Q: A phenylalanine on one of the target's helices lies against the antibody's third heavy-chain loop, CDR-H3. The target is a DNA-binding MarR family transcriptional regulator from Acidobacteriaceae, and the binder is an Fv with heavy (HC) and light (LC) chains.

The target sequence is: MDESQRDQRYQQTRQALRAMKRILTHFRVLMDDELRPQGVTTAQMQVLFAVRNTPGSSGAQLARSCYITPQTTQALLKHLEEAGFIVRGKDPVNDRIVTARITPAGERLVQSVEKTVRGLQAGLWQGVTDSELTRFNALLERCLCNLDIADESAGGCR

The starting binder is: VH: EVQLVESGGGLVQPGGSLRLSCAASGFTIDFYNIHWVRQAPGKGLEWVASIGDGGGSTSYADSVKGRFTISADTSKNTAYLQMNSLRAEDTAVYYCARSVKGSFFYPPSNAMNYWGQGTLVTVSS VL: DIQMTQSPSSLSASVGDRVTITCRASQSIFNELAWYQQKPGSAPSLLIYSASNLQSGVPSRFSGSRSGTDFTLTISSLQPEDFATYYCQQYRYSPPWTFGQGTKVEIK

Predicted starting complex, target first:
């Protein structure tokens, strides 16, 4: 393998990483624009989906699963509660723990937002065949496994 | 209150058929994944089948492919497992369980956070 | 298919003991692993999701951890209600989502 071929490969891989970052960044902007009339942000929706996924979760658990600070989590939960999308309560085993549960209004919001996101995703993948998407997902999985393999204790993907 | 109630189990001869039902209450199945998991007497848990998207996405264990069909009737908020060509090794307690579908905002999770009480299927001559 | 190798298959312990149960995945599943508890005559119940997150209502004496493809459930001080069978389950993005063989925790 000559030096020119190694350099071309490096440029191609950098281009792929740059494109992935730009796609995710722009998709988030488009999502926030579409969600603005519904009175919610993508950050609030991330927390609401986490609350739906694990009913009765604490703020600390939600902060960890959403990769945000406890302070940011509390602000997002306060907004969701004031808007009627969640209710707070106490954990049945340890009543010092304040928990969150989704309301019927929150469930309806989740349904509406999922419909909006599905529409944006369809636009993003326009012109991409099912075969191409299958191959793309396989490449992404290999890359994810390579990152996990970098952990010395990982068994590795095959 | 979230509940899952299985029914339709019983005694059947090899080669026979049964249809199991999983009636859901406290949530709508449209926006959750429903799973069937079975447990043979004295044995461990085995995933059997799953349905999501209100019936648009199904998957099956190799041991039941072609013999079992999972379906959903969203108007009745009920999932079904049609079991055909039953064999002795299909004898088990059949549980239905729920998980939350993934979204762009939150990674998919097929951790089964609610389970029914199970219904016994015995395949014996 | 992803195989889950759970050990030990059974153990005997006393109230107050620290108990450790291990699952090994045959390939990377990231943190997409759940732990379930099943008492005799009952359905399984979720203890831990995403390898280390406690389900609501689960006592803090339960904890989960991950090191590569090795996953551990720990009960820090065993209580009488913890005598049960424990299962791990991987749920990596596509089926089949396989269970470990189970670990029966019995009174010594």

How should I read what follows?

A: All structures and binding effects are computed predictions, with no experimental measurements behind them. Numbering runs sequentially along each chain, without an antibody numbering scheme. Each step is compared with the current lead, initially the starting binder.

Q: LC Arg92, in CDR-L3, forms a salt bridge with target Glu141. Is LC p.Arg92Asp predicted to help or hurt?

A: It hurts badly, and the lead stays. The variant cannot be placed on the target with confidence, so its contacts are unknown. Presumably, facing one carboxylate with another turns attraction into repulsion.

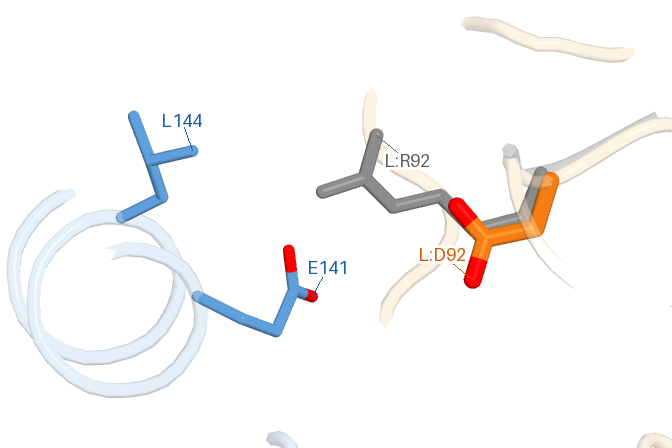
LC p.Arg92Asp laid onto the earlier pose near target Glu141 and Leu144, with the old side chain gray, the new one orange and target residues blue. In every panel, a dashed line is a polar contact in that particular model; the text follows the consensus of the predictions, so the two can differ.

Q: HC Phe31, in CDR-H1, rests on target Gln111, and LC framework Tyr49 on target Thr54. Is a variant with both HC p.Phe31Tyr and LC p.Tyr49Phe predicted to bind worse than the current lead?

A: No, better, and both are carried forward. HC Tyr31 keeps Gln111, reaches target Glu107 and makes a backbone hydrogen bond to target Arg52. LC Phe49 still meets Thr54, while HC Lys101 no longer sits near the like-charged target Arg118. Tyrosine may suit its polar neighbors, but neither substitution can be credited alone.

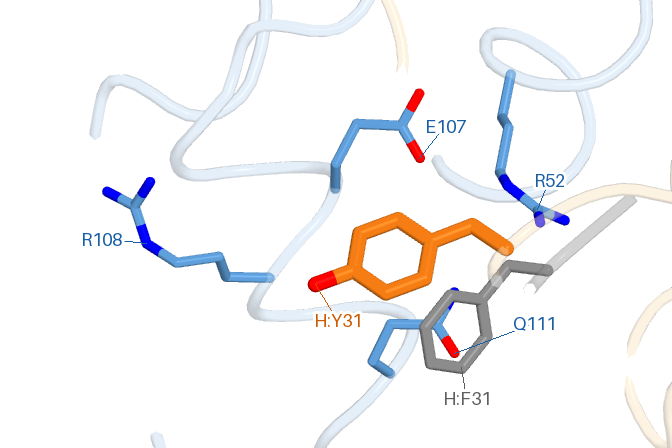
HC p.Phe31Tyr with target Arg52, Glu107, Arg108 and Gln111.

Q: LC Phe49 now lies against target Thr54. After LC p.Phe49Trp, how well is the binder expected to bind?

A: Probably about as well as before, so phenylalanine stays. Tryptophan touches the same threonine, and its larger ring apparently finds nothing more to hold.

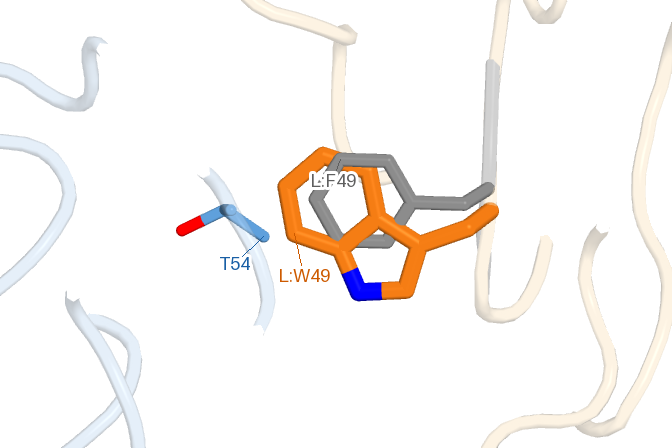
LC p.Phe49Trp beside target Thr54.

Q: LC Phe30, in CDR-L1, covers target Leu144, Cys145 and Asp148. Is weaker binding predicted with LC p.Phe30Leu?

A: No, comparable binding is predicted, and the lead is unchanged. Leucine keeps Leu144 and Asp148 but loses Cys145. Elsewhere, target Arg118 gains a salt bridge with HC Asp53 and is again close to HC Lys101. A smaller hydrophobic side chain seems adequate here.

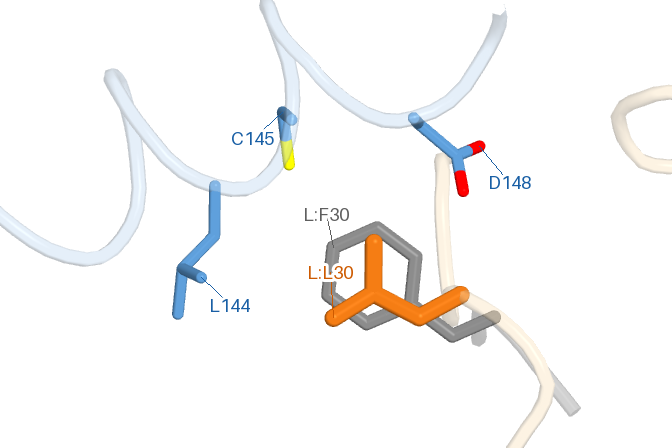
LC p.Phe30Leu with target Leu144, Cys145 and Asp148.

Q: Nearby, LC Ser28 hydrogen-bonds to target Asp148 and touches target Cys157. Were the binder to carry LC p.Ser28His, how would it fare in the predictions?

A: Likely better, and it becomes the current lead. Histidine gives up Cys157 but keeps the hydrogen bond and settles against Asp148 and target Cys145, while LC Phe30 gains target Glu141. The imidazole plausibly adds packing surface while preserving the polar link.

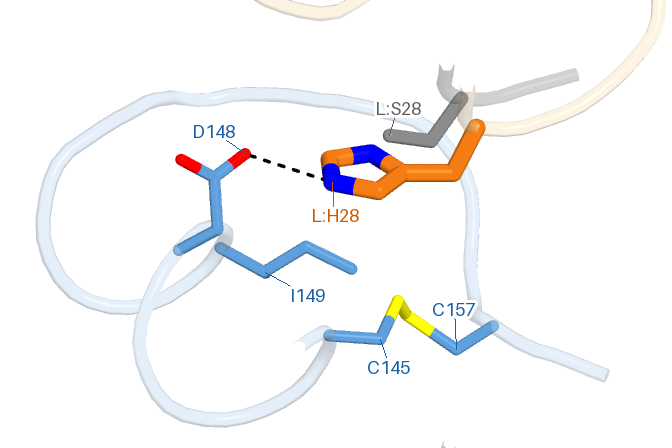
LC p.Ser28His among target Cys145, Asp148, Ile149 and Cys157.

Q: HC Tyr32, in CDR-H1, contacts target Arg52 and Glu107, hydrogen-bonding to the latter. True or false: HC p.Tyr32Trp is predicted to cost some binding.

A: True, so tyrosine stays. Tryptophan retains only Arg52. HC Tyr31 also loses its Arg52 hydrogen bond and Glu107 contact, and LC Phe30 loses target Glu141. The tyrosine hydroxyl probably ties this loop to Glu107 in a way the indole cannot.

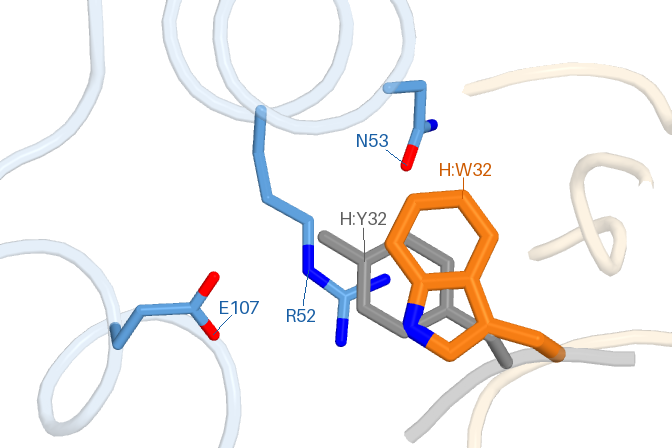
HC p.Tyr32Trp with target Arg52, Asn53 and Glu107.

Q: HC Ser109, in CDR-H3, only grazes target Asn53. Should HC p.Ser109Asn help or hurt?

A: Neither, by prediction, and it is not kept. Asparagine leans on Asn53 and hydrogen-bonds to it. That bond may merely replace ones both amides could make with water.

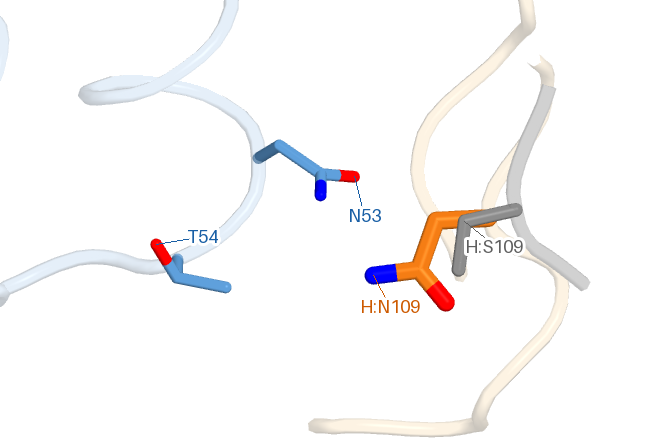
HC p.Ser109Asn near target Asn53 and Thr54.

Q: LC Tyr93, in CDR-L3, lies against target Glu141 and hydrogen-bonds to it. Is the LC p.Tyr93Ser variant modelled as a worse binder?

A: No, it is comparable, and the lead stands. Serine has no lasting target contact, while HC Phe105 picks up target Gln46. The tyrosine looks dispensable, perhaps because LC Arg92 already engages Glu141.

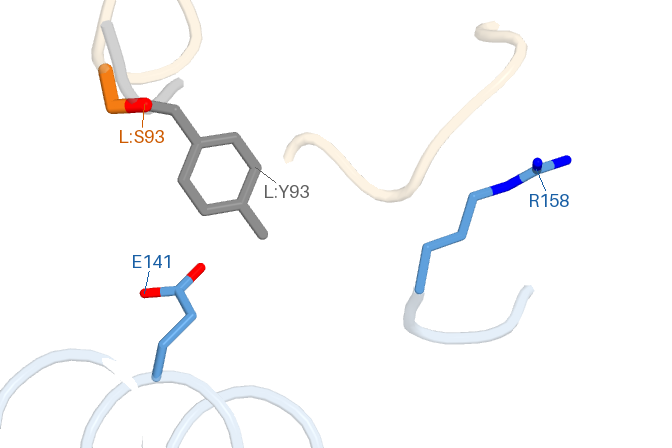
LC p.Tyr93Ser with target Glu141 and Arg158.

Q: HC Phe105, in CDR-H3, nestles among target Met31, Thr42, Met45, Phe49, Val113 and Val117. After HC p.Phe105Ile, what binding is expected?

A: It is predicted to be weaker than before, so phenylalanine remains. Isoleucine gains target Gln46 but loses Thr42 and Val113, and LC Phe30 lets go of target Glu141. This largely hydrophobic pocket seems better filled by a broad ring than a short, branched side chain.

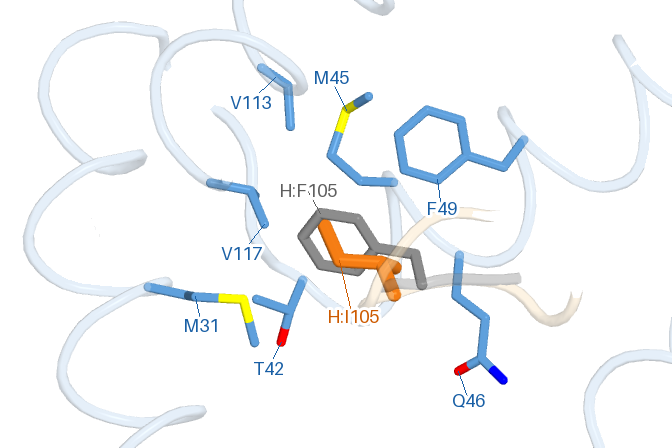
HC p.Phe105Ile among target Met31, Thr42, Met45, Gln46, Phe49, Val113 and Val117.

Q: HC Tyr32 engages target Arg52 and Glu107, and HC Tyr114, in CDR-H3, rests on target Pro55. Is weaker binding expected from HC p.Tyr32Glu together with HC p.Tyr114Leu?

A: Yes, far weaker binding is predicted, and neither is kept. HC Glu32 forms a salt bridge with Arg52 but loses Glu107, and HC Leu114 makes no stable contact. The HC Tyr31 and LC Phe30 losses seen with tryptophan recur. An acid near Glu107 may be unfavorable, though the pair's effects cannot be separated.

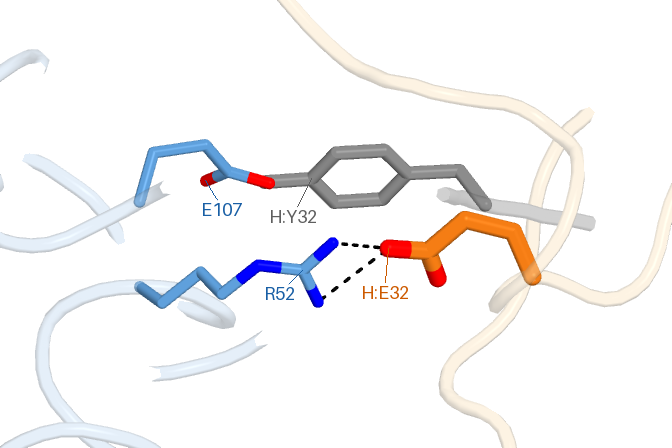
HC p.Tyr32Glu with target Arg52 and Glu107.

Q: HC Val100, in CDR-H3, touches target Asn53. Were the binder to carry HC p.Val100Leu, how would its predicted binding compare?

A: Likely worse, so valine stays. Leucine keeps Asn53 and also reaches target Arg52. The contacts do not explain the loss, though crowding is possible.

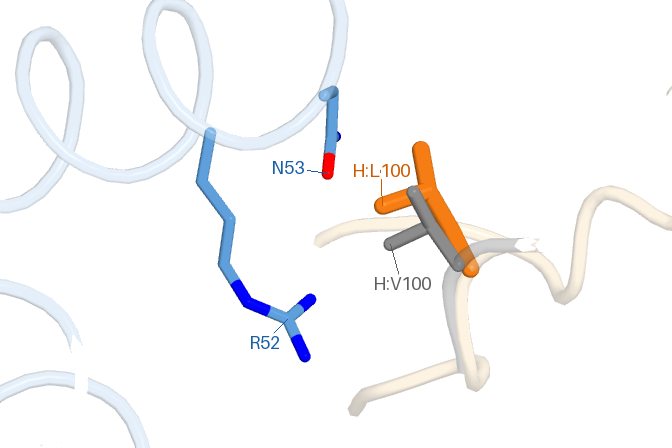
HC p.Val100Leu beside target Arg52 and Asn53.

Q: LC Phe30 now spans target Glu141, Leu144, Cys145 and Asp148. True or false: LC p.Phe30Tyr is expected to give up some binding.

A: True, and the lead is unchanged. Tyrosine keeps those contacts and adds a hydrogen bond to Glu141, so the cause is not evident. Since leucine was tolerated earlier, this position may prefer nonpolar side chains, with a hydroxyl costing more to desolvate than it returns.

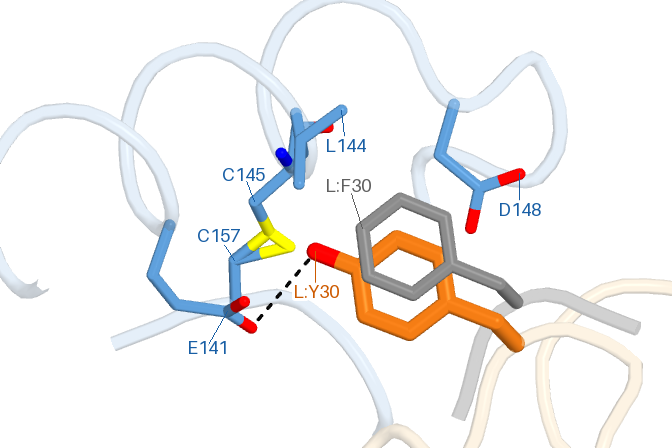
LC p.Phe30Tyr with target Glu141, Leu144, Cys145, Asp148 and Cys157.

Q: HC Tyr114 still lies on target Pro55. Does HC p.Tyr114Phe help or hurt the computed binding?

A: Neither, so tyrosine is retained. Phenylalanine just brushes Pro55, and HC Tyr106 gains a hydrogen bond to target Ser65. The hydroxyl at HC position 114 appears to matter little in this lead.

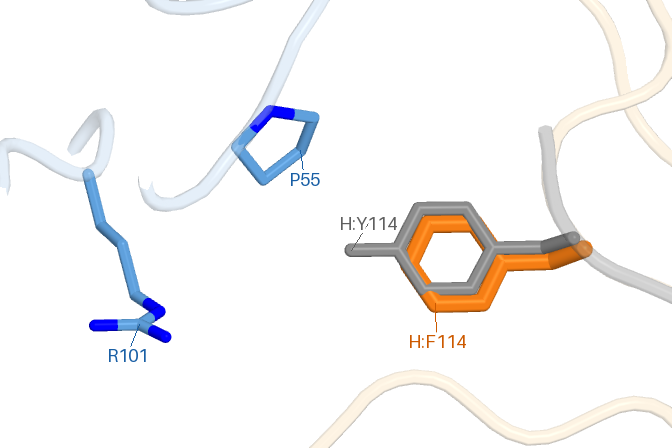
HC p.Tyr114Phe near target Pro55 and Arg101.

Q: HC Val100 contacts target Asn53, and HC Asn113, also in CDR-H3, hydrogen-bonds to that residue's backbone. Is a variant combining HC p.Val100Leu and HC p.Asn113Gly predicted to bind worse?

A: Yes, worse, and both are set aside. Leucine again meets target Arg52 and Asn53, glycine loses the hydrogen bond, and HC Phe105 gains target Gln46. Leucine alone was already unfavorable, so the glycine cannot be singled out.

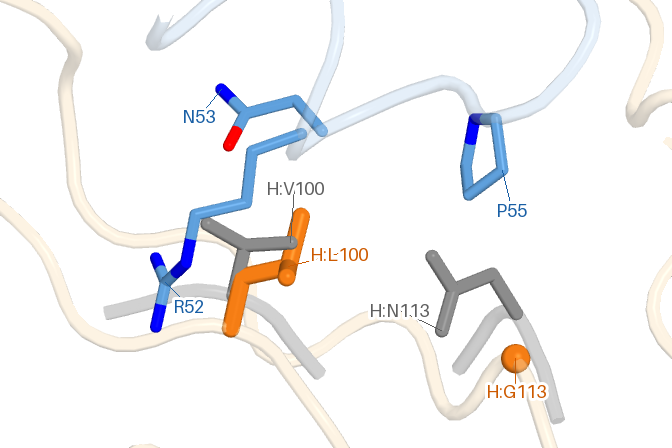
HC p.Val100Leu and HC p.Asn113Gly with target Arg52, Asn53 and Pro55.

Q: LC His28 sits against target Cys145 and Asp148, hydrogen-bonding to the aspartate. After LC p.His28Tyr, how well should the binder bind?

A: Less well is the prediction, so histidine stays. Tyrosine keeps only Cys145, and LC Phe30 loses Asp148 too. Serine and histidine both hydrogen-bond to that aspartate, whereas tyrosine may be too long to do so.

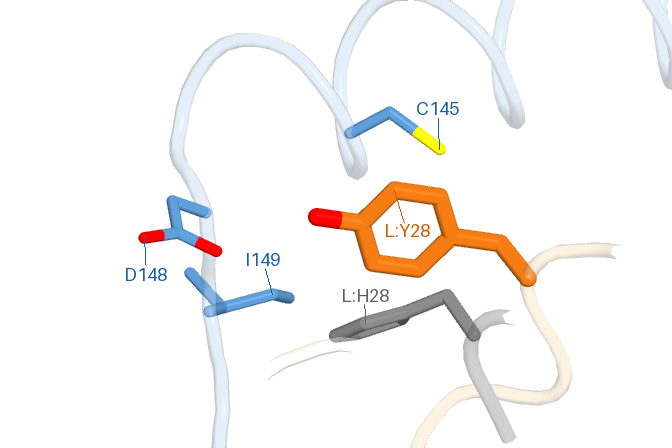
LC p.His28Tyr with target Cys145, Asp148 and Ile149.

Q: HC Pro108, in CDR-H3, has no persistent contact with the target. Is weaker binding predicted with HC p.Pro108Tyr?

A: No, far better binding is predicted, and the variant becomes the current lead. Tyrosine lies against target Tyr67, and its backbone hydrogen-bonds to target Asn53, as does that of HC Lys101. HC Tyr106 gains target Cys66 and a hydrogen bond to target Ser65. These changes apparently outweigh HC Phe104 losing target Met31 and LC Ser56 losing its bond to the target Gly56 backbone. Replacing proline frees a backbone NH and adds an aromatic ring, which probably lets the loop seat better.

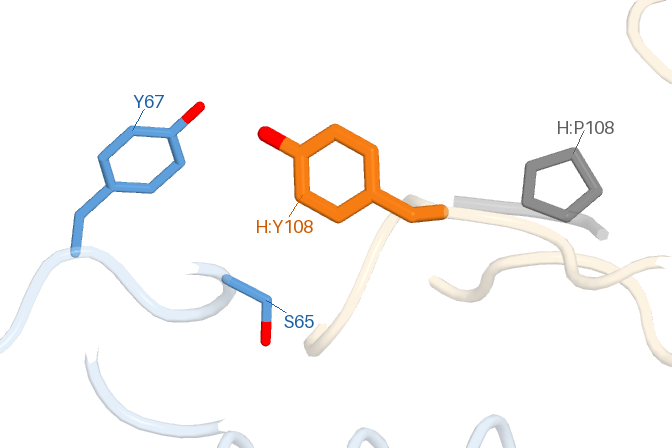
HC p.Pro108Tyr with target Ser65 and Tyr67, the old binder laid onto the new pose.

Q: Which design is best overall?

A: The current lead, carrying HC p.Phe31Tyr, HC p.Pro108Tyr, LC p.Ser28His and LC p.Tyr49Phe. It is predicted to bind far better than the start, with a confidently modelled interface.

Its sequence is: VH: EVQLVESGGGLVQPGGSLRLSCAASGFTIDYYNIHWVRQAPGKGLEWVASIGDGGGSTSYADSVKGRFTISADTSKNTAYLQMNSLRAEDTAVYYCARSVKGSFFYPYSNAMNYWGQGTLVTVSS VL: DIQMTQSPSSLSASVGDRVTITCRASQHIFNELAWYQQKPGSAPSLLIFSASNLQSGVPSRFSGSRSGTDFTLTISSLQPEDFATYYCQQYRYSPPWTFGQGTKVEIK

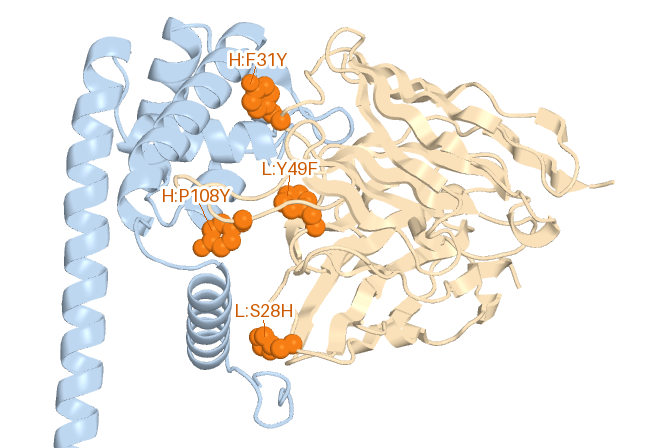
The whole final complex, with the target pale blue, the binder pale orange and side chains that differ from the start as orange spheres.

Q: What does this target want from a binder?

A: The predictions favor an aromatic CDR-H3: HC Phe105 in the hydrophobic pocket beside target Phe49, HC Tyr106 toward target Ser65, and HC Tyr108 against target Tyr67, with backbone bonds to target Asn53. They favor compact valine at HC 100 and tyrosine at HC 32, bridging target Arg52 and Glu107. HC Tyr31 and LC Phe49 are supported only as a pair.

On the light chain, they favor positive LC Arg92 opposite target Glu141, a nonpolar side chain at LC 30, and LC His28, which both packs and hydrogen-bonds at target Asp148. LC 49 and 93 and HC 109 and 114 tolerate the single changes tried.

They disfavor an acid at LC 92, isoleucine at HC 105, replacing HC Tyr32, and the larger side chains tried at HC 100, LC 30 and in place of LC His28. An extra hydrogen bond or salt bridge does not by itself ensure better predicted binding.